The target was a DUF1876 domain-containing protein from Catellatospora, possibly a single domain of it.

Target sequence: MTALKHWTLNVTIAEQDERRTSAVAVLVDDKGRILQSQATALRAPVDSYVPAVGDELAAGRALTALGWHLQAQAETDLDRSRG

Starting binder sequence: KKLSFKSAQSVAIKDFVEKLKKIARKAVKEGEPIPTDKELEKELDETVEKTVKENVDEDEEEEFIKEAKEVLRQQFPNMLEFLEMLIKKLKRRQ

In silico complex, binder last:
């Protein structure tokens, strides 16, 4: 028997100024448990001003951190099931 | 061949992940003690400083280092938890 679950993932990007882009990634599982991670991309004056690059870096970093956080949660849950 | 600051950030993140993997392997294979939070912060700082110095030759190296540390601390908000996850995964695969 195959069980299907639905989770949601939302990424919010804030271009705070010409130098700073931040992103928050939020995952909600089928039981309403929430995991989130955040990340930042900073532009130095020497870097080209291309807003999409900051968006992509911040979002990508936030999603990567969330993936690590989810795996850490799985390890914790396994430890609790074993006592 | 010097990197942009954004690229140096990405290299520093990659380098720090590899350092944590190495620490995890040593803890599992060689029984080395797990670093404290303070020791992990020192490793992060050293990784950023090395990466920026090797890849950025701007007069504003100090500011680049400060800003890159901010980026990495956001990426790794709980370094010990991440390291322990790596260790547990290695133990389960032995």
């Amino acid at each position: 028997m195959t069980a299907l679950k639905h989770w949601t993932l939302n990424v919010t990007i804030a271009e705070q100024d010409e130098r700073r882009t931040s992103a928050v990634a939020v995952l909600v599982d089928d039981k309403g448990r929430i995991l989130q991670s955040q990340a930042t991309a900073l532009r130095a004056p020497v870097d080209s001003y291309v807003p999409a690059v900051g968006d992509e870096l911040a979002a990508g970093r936030a999603l990567t951190a969330l993936g690590w956080h989810l795996q850490a949660q799985a390890e914790t849950d396994l430890d609790r099931s074993r006592g | 061949k010097k990197l942009s600051f954004k690229s140096a950030q990405s290299v520093a993140i990659k380098d720090f992940v590899e350092k944590l993997k190495k620490i995890a392997r040593k803890a599992v294979k060689e029984g080395e003690p797990i670093p404290t939070d303070k020791e992990l912060e020192k490793e992060l700082d050293e990784t950023v400083e090395k990466t920026v110095k090797e890849n950025v030759d701007e007069d504003e190296e100090e500011e680049f280092i400060k800003e890159a540390k901010e980026v990495l601390r956001q990426q790794f908000p709980n370094m010990l938890e991440f390291l322990e996850m790596l260790i547990k995964k290695l133990k389960r695969r032995q």

All structures and outcomes described here were computed, so they are plausible predictions that no measurement has verified.

## Variant 1: Q9->E and N78->S

Binder Q9, on helix 1, hydrogen-bonded to the target's R61 and L42 backbone, while loop residue N78 had no stable partner. The variant scored below the starting design, which remained the template, the best design so far and the basis for the next swaps. It could not be placed reliably on the target, leaving the cause unclear.

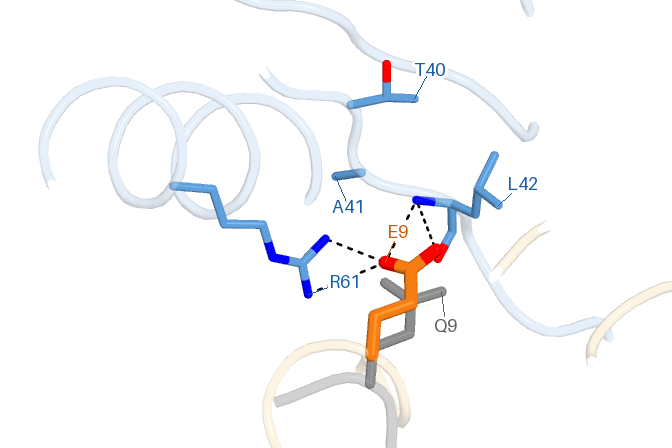
Q9->E beside target T40, A41, L42 and R61, with the old side chain gray, the new one orange and target residues blue. Each close-up shows one of several predicted models, with close polar atoms joined by dashes; some don't hold up in repeat predictions, and the text doesn't count them.

## Variant 2: N78->S

The swap at the binder's unengaged loop position came alone this time. It was predicted to be harmless but was not kept. Serine found no lasting contact either, which pointed to Q9->E as the likely liability in the previous pair.

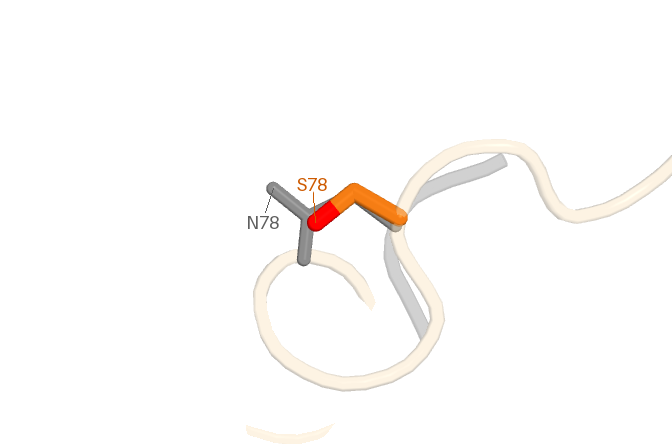
N78->S, with no target residue near enough to draw.

## Variant 3: Q9->E and F82->L

Binder Q9, partner of target L42 and R61, changed along with F82 on helix 4, which lay against target W68. The pair underperformed in silico, and its docking was uncertain. Glutamate was again a suspect, though losing an aromatic neighbour for the tryptophan may also have mattered.

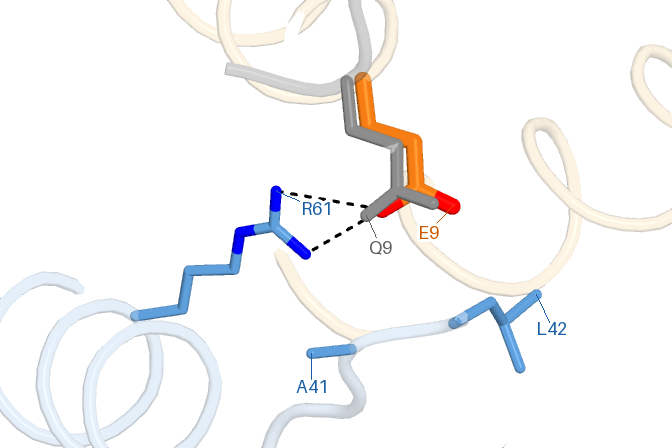
Q9->E with target A41, L42 and R61.

## Variant 4: E67->D

On binder helix 3, E67 formed a salt bridge with target R19 and rested on target L42. The shorter acid scored about level with the template and was not adopted. Keeping the charge may have sufficed, but the pose was too uncertain to confirm the bridge.

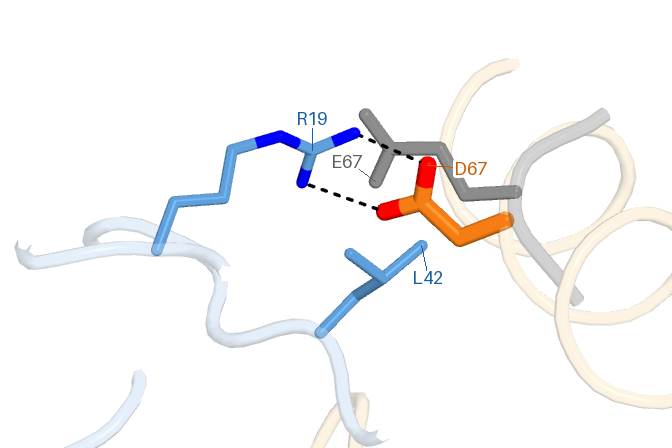
E67->D near target R19 and L42.

## Variant 5: Q74->V

Binder Q74, also on helix 3, only grazed the target strand at Q38, A39 and T40. Valine was expected to reduce affinity. No dependable pose emerged, and glutamine's marginal contacts did not explain the loss.

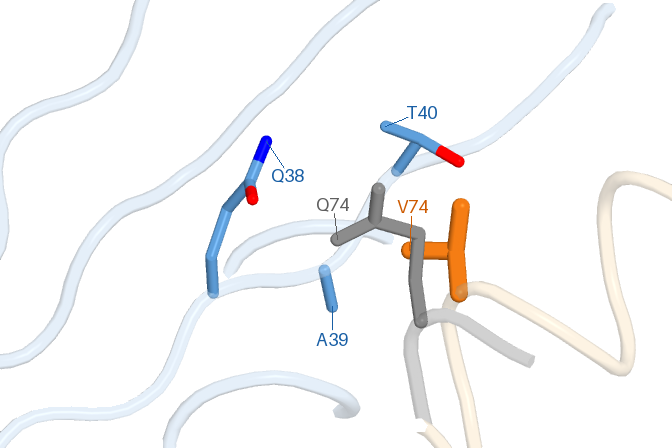
Q74->V opposite target Q38, A39 and T40.

## Variant 6: I13->A and E70->R

Binder I13 on helix 1 leaned on target R61, and E70 on helix 3 paired with target R20. Together the swaps were predicted to be harmful. The new contacts were unresolved, but alanine probably gave up packing, and arginine would have faced a like charge. Either could have been responsible.

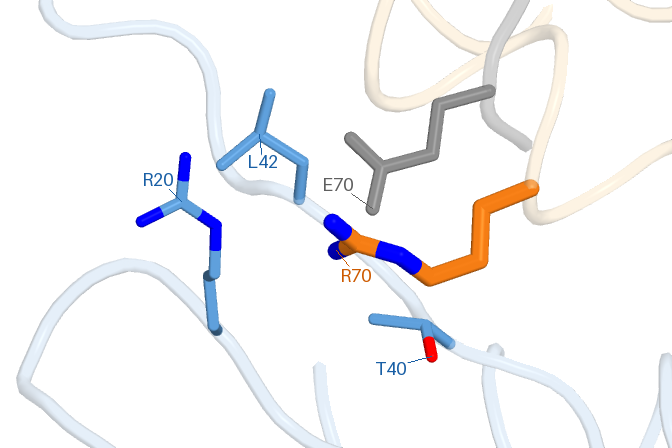
E70->R with target R20, T40 and L42.

## Variant 7: K6->Y and S10->Y

On binder helix 1, K6 touched target R43, D47, V53 and L57, with a backbone hydrogen bond to D47, while S10 hydrogen-bonded to target R61. The double tyrosine scored below the template and gave no trustworthy pose. Two rings a helical turn apart may have crowded this surface.

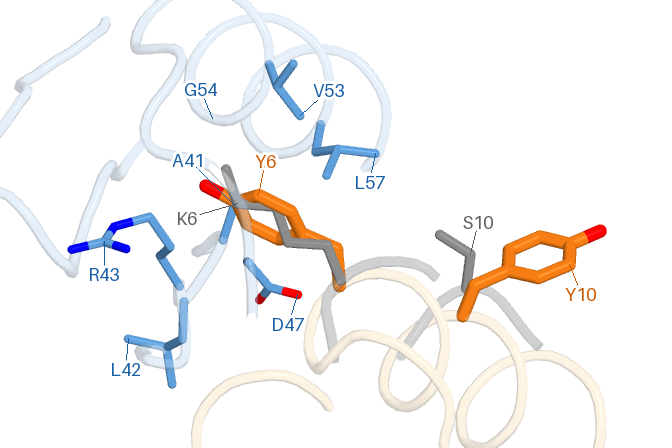
K6->Y and S10->Y among target residues including R43, D47, V53 and L57.

## Variant 8: V11->L and K89->I

Binder V11 on helix 1 made no persistent contact, whereas K89 on helix 4 hydrogen-bonded to target Q71 and lay along target E75. The modelled interface deteriorated, and the binder's placement became doubtful. Isoleucine cannot supply lysine's hydrogen bond, a plausible cause, although an effect of V11->L could not be excluded.

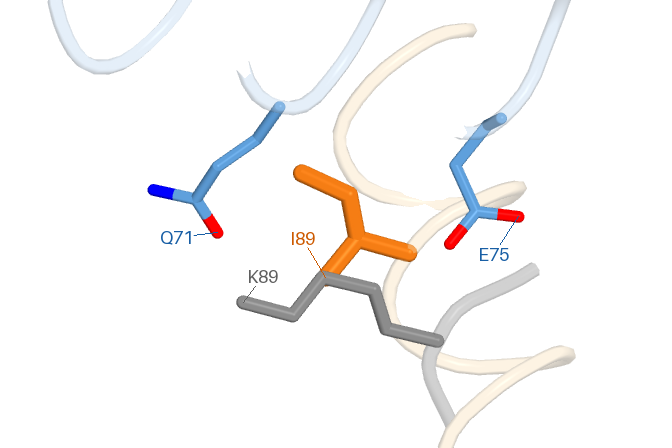
K89->I beside target Q71 and E75.

## Variant 9: F5->I and K6->Q

At the start of binder helix 1, F5 rested on target A44, and K6 on target R43, D47, V53 and L57. Both made backbone hydrogen bonds to target D47. This variant outperformed the starting design in silico and became the template.

Both positions kept those bonds. I5 touched target D47 as well as A44, while Q6 lay against target L42, R43 and L57 and added a backbone hydrogen bond with target R61. The helix may have seated better, and removing a positive charge near the target's arginines may have helped, but neither swap was tested alone.

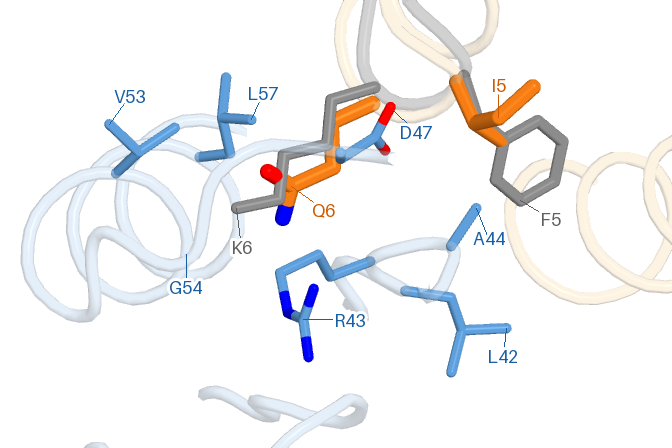
F5->I and K6->Q with target residues including L42, R43, A44, D47 and L57.

## Variant 10: V17->I and K89->N

Binder V17 on helix 1 touched target W68, and K89 engaged target Q71 and E75. The variant scored far below the new template, with no credible pose. Asparagine may have been too short to replace lysine, or the extra methyl group may have crowded the tryptophan.

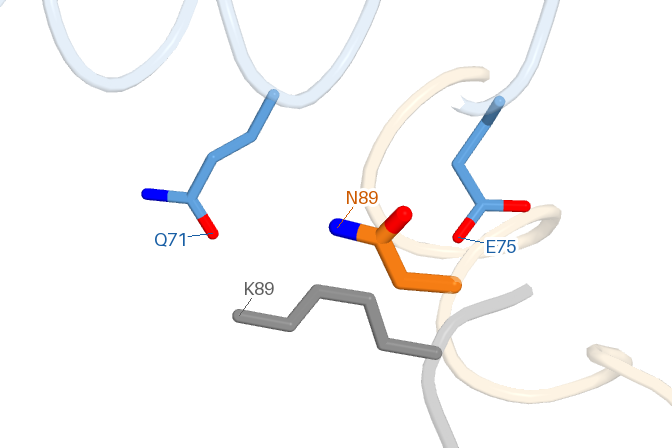
K89->N near target Q71 and E75.

## Variant 11: Q9->Y

Binder Q9 still linked the target's L42 backbone and R61 through hydrogen bonds. Tyrosine was expected to reduce affinity sharply. The complex could not be modelled with confidence, but a large, rigid ring probably could not fit there and satisfy the same partners.

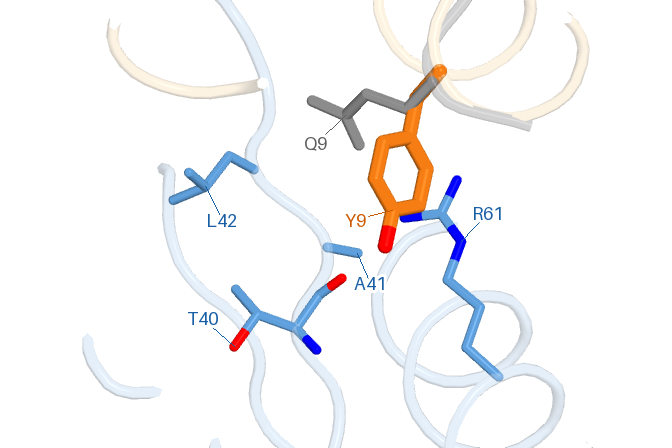
Q9->Y laid onto the earlier design's pose, with target T40, A41, L42 and R61.

## Variant 12: I5->L and Q74->V

Binder I5 contacted target A44 and D47, and in this template Q74 hydrogen-bonded to target T40. The modelled interface improved, and both swaps were carried forward.

L5 reached target L42 and A44 and kept the backbone bond to D47, while V74 settled against target Q38 and A39. Binder Q6 lost its packing with target L42 and its backbone bond to D47. Better nonpolar fit along the target strand may have outweighed those losses. Since Q74->V alone had hurt the starting design, either leucine carried the gain or valine's effect depended on its surroundings.

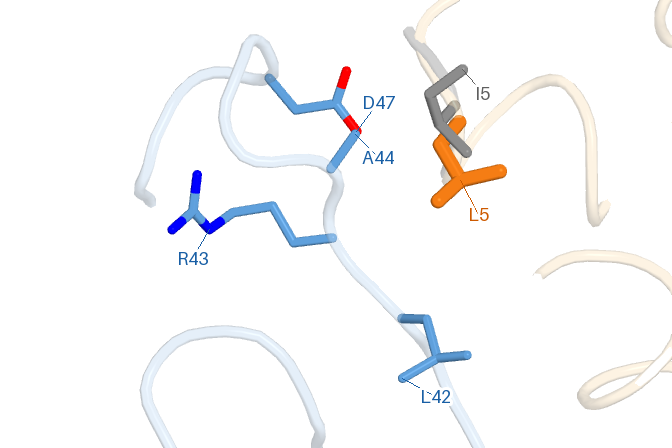
I5->L with target L42, R43, A44 and D47.

## Variant 13: L5->M and M85->L

Binder L5 sat on target L42 and A44, and M85 on helix 4 covered target Q71 and A72. This combination underperformed in silico. M5 added target R43, and L85 traded target A72 for E75. Elsewhere, binder E63 gained a salt bridge to target R19, and binder S4 left target D47. These mixed changes offered no clear explanation.

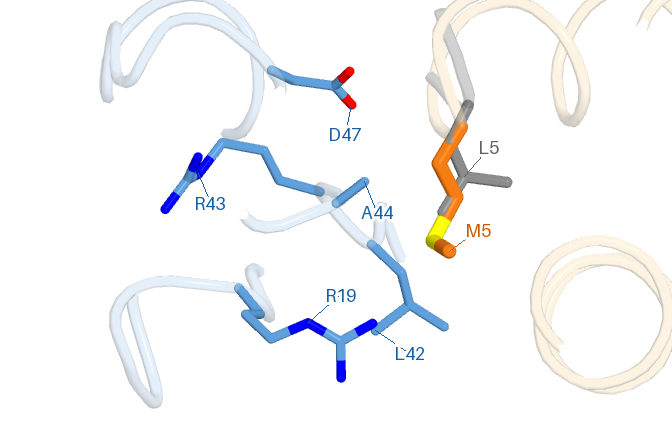
L5->M among target R19, L42, R43, A44 and D47.

## Variant 14: F82->Y and K89->H

On binder helix 4, F82 met target W68, and K89 met target Q71 and E75. The swaps were predicted to be harmful. Y82 stayed against target W68 and added a hydrogen bond to it, but H89 lost target Q71 and only brushed E75. Losing lysine's reach and charge seemed the likelier cause, though the pairing left that open.

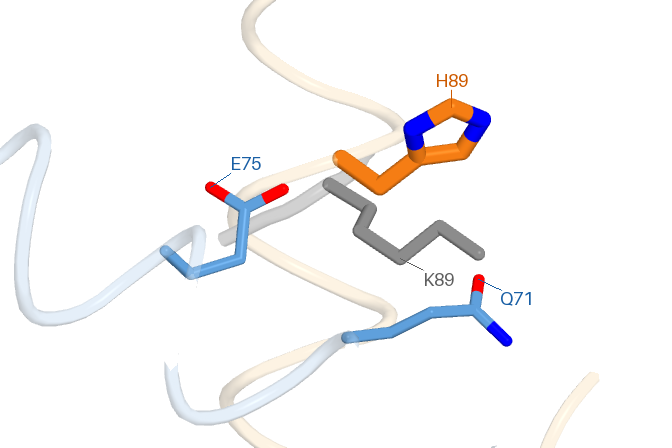
K89->H beside target Q71 and E75.

## Variant 15: F64->W and Q75->W

On binder helix 3, F64 touched target A44, while Q75 lay against target R61 and W68 and hydrogen-bonded to the R61 backbone. Predicted affinity was essentially unchanged, so the template stood.

W64 extended to target P45 and V46, and W75 to target A39, T64 and A65. Binder N78 and E81 picked up target A65 and H69, respectively. However, binder V74 lost target A39, and K89 lost its bond to target Q71, which may have cancelled the benefit of broader coverage.

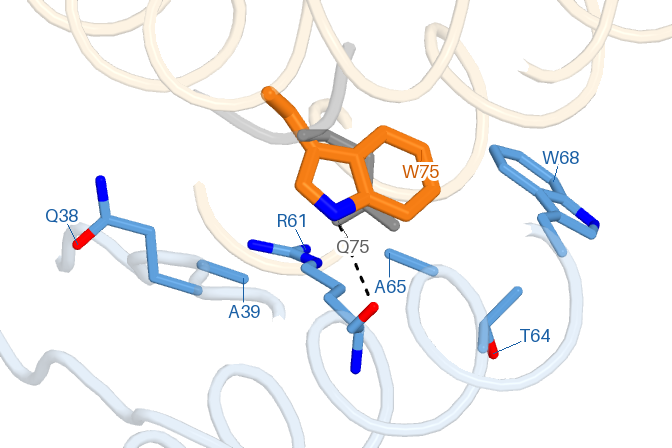
Q75->W with target Q38, A39, R61, T64, A65 and W68.

## Variant 16: E60->Y

Binder E60 on helix 3 rested against V46 in a target loop. Tyrosine scored above the template and was kept. Its partner was still target V46, so the gain probably came from a better chemical match: an aromatic ring suits valine's nonpolar surface better than a charged side chain does.

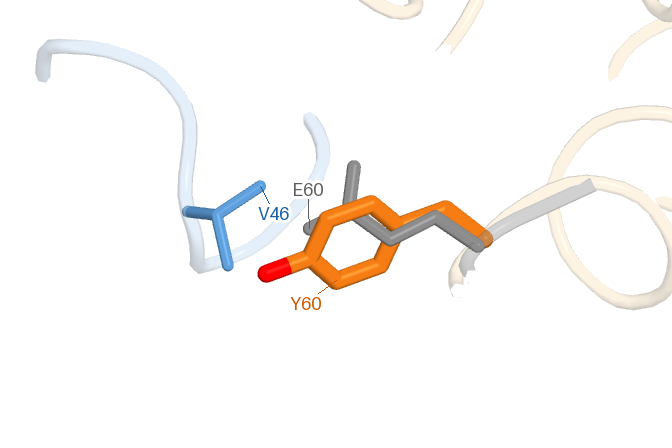
E60->Y next to target V46.

## Variant 17: L5->I and R92->W

Binder L5 contacted target L42 and A44. R92, near the end of helix 4, formed salt bridges with target E75 and D79, bonded to the E75 backbone and touched L78, though it lay near the target's positive R82. The modelled interface deteriorated badly.

W92 hydrogen-bonded to target E75 and lay against L78 and R82, but the salt bridges were gone, and binder K88 stopped packing against target D79. I5 exchanged target L42 for D47, while binder Q6 regained its earlier contacts with both. The lost charge pairing was the likeliest cause, possibly compounded by the return to isoleucine.

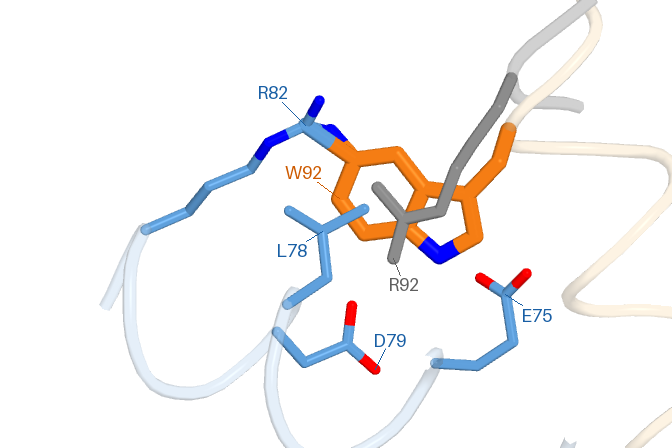
R92->W with target E75, L78, D79 and R82.

## Variant 18: Q9->E and E67->D

Binder Q9 hydrogen-bonded to the target's L42 backbone and R61, while E67 paired with target R19 and touched L42. Together the swaps were expected to enhance affinity, and both entered the template.

E9 kept the backbone bond, packed against target L42 and formed a salt bridge with target R61. D67 preserved the contacts of E67, and binder L5 gained target R43. The new charge pair was an attractive explanation, but on the starting design Q9->E had appeared in two losing variants and E67->D had been neutral. Any benefit from glutamate therefore probably depended on D67 or on the swaps accumulated since.

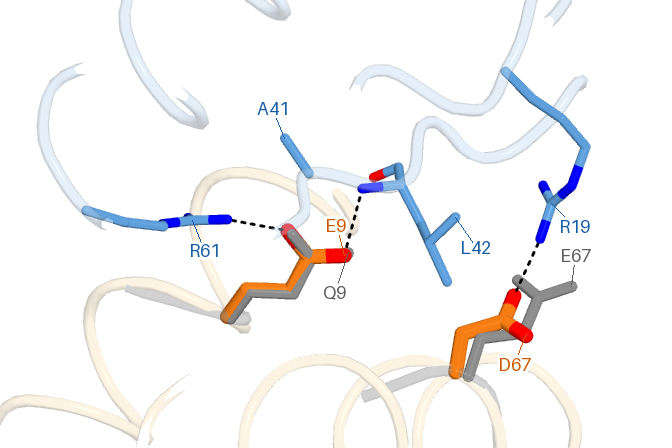
Q9->E and E67->D with target R19, A41, L42 and R61.

## Variant 19: Q6->A and R92->E

Binder Q6 touched target R43 and L57 and made a backbone hydrogen bond with R61, while R92 bridged target E75 and D79. The variant scored far below the template and had no reliable pose. Glutamate would have faced the target's acids, a repulsion that nearby R82 may not have offset, and alanine probably gave up packing as well.

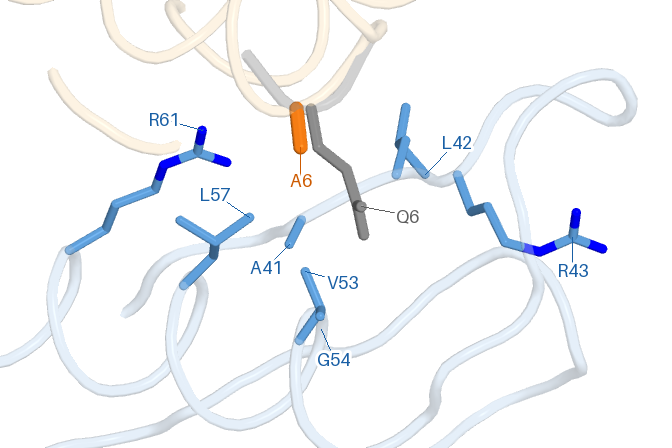
Q6->A among target residues including L42, R43, L57 and R61.

## The resulting design

Variant 18 was the best overall, carrying F5->L, K6->Q, Q9->E, E60->Y, E67->D and Q74->V. It scored far above the starting design, and its interface was predicted with confidence.

Final binder sequence: KKLSLQSAESVAIKDFVEKLKKIARKAVKEGEPIPTDKELEKELDETVEKTVKENVDEDYEEEFIKDAKEVLRVQFPNMLEFLEMLIKKLKRRQ

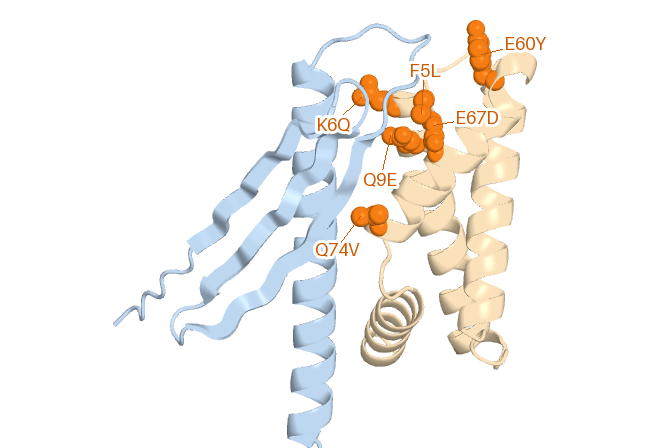
The whole final complex, with the target pale blue, the binder pale orange and side chains that differ from the start as orange spheres.

## What this target wants from a binder

On binder helix 1, the predictions favored leucine at 5 against target L42, R43 and A44, glutamine at 6 beside target R43 and L57, and a slender polar residue at 9 linking the target's L42 backbone to R61. Glutamate served at 9 only in the later template, alongside D67.

On helix 3, they favored tyrosine at 60 over target V46. The best design also held acids at 67 and 70 opposite target R19 and R20, and valine at 74, which succeeded only together with L5. Binder V17, Q75, F76 and F82 surrounded target W68, and no variant that altered this group came out ahead. On helix 4, the models favored keeping long, positive side chains at 88, 89 and 92, facing target Q71, E75 and D79, although 88 was never varied and the others changed only in paired swaps.

The predictions argued against tyrosine at 9 and, less directly, against paired rings at 6 and 10, alanine at 6 or 13, charge reversal at 70, and replacing K89 or R92. Simply covering more surface with tryptophans brought no predicted gain.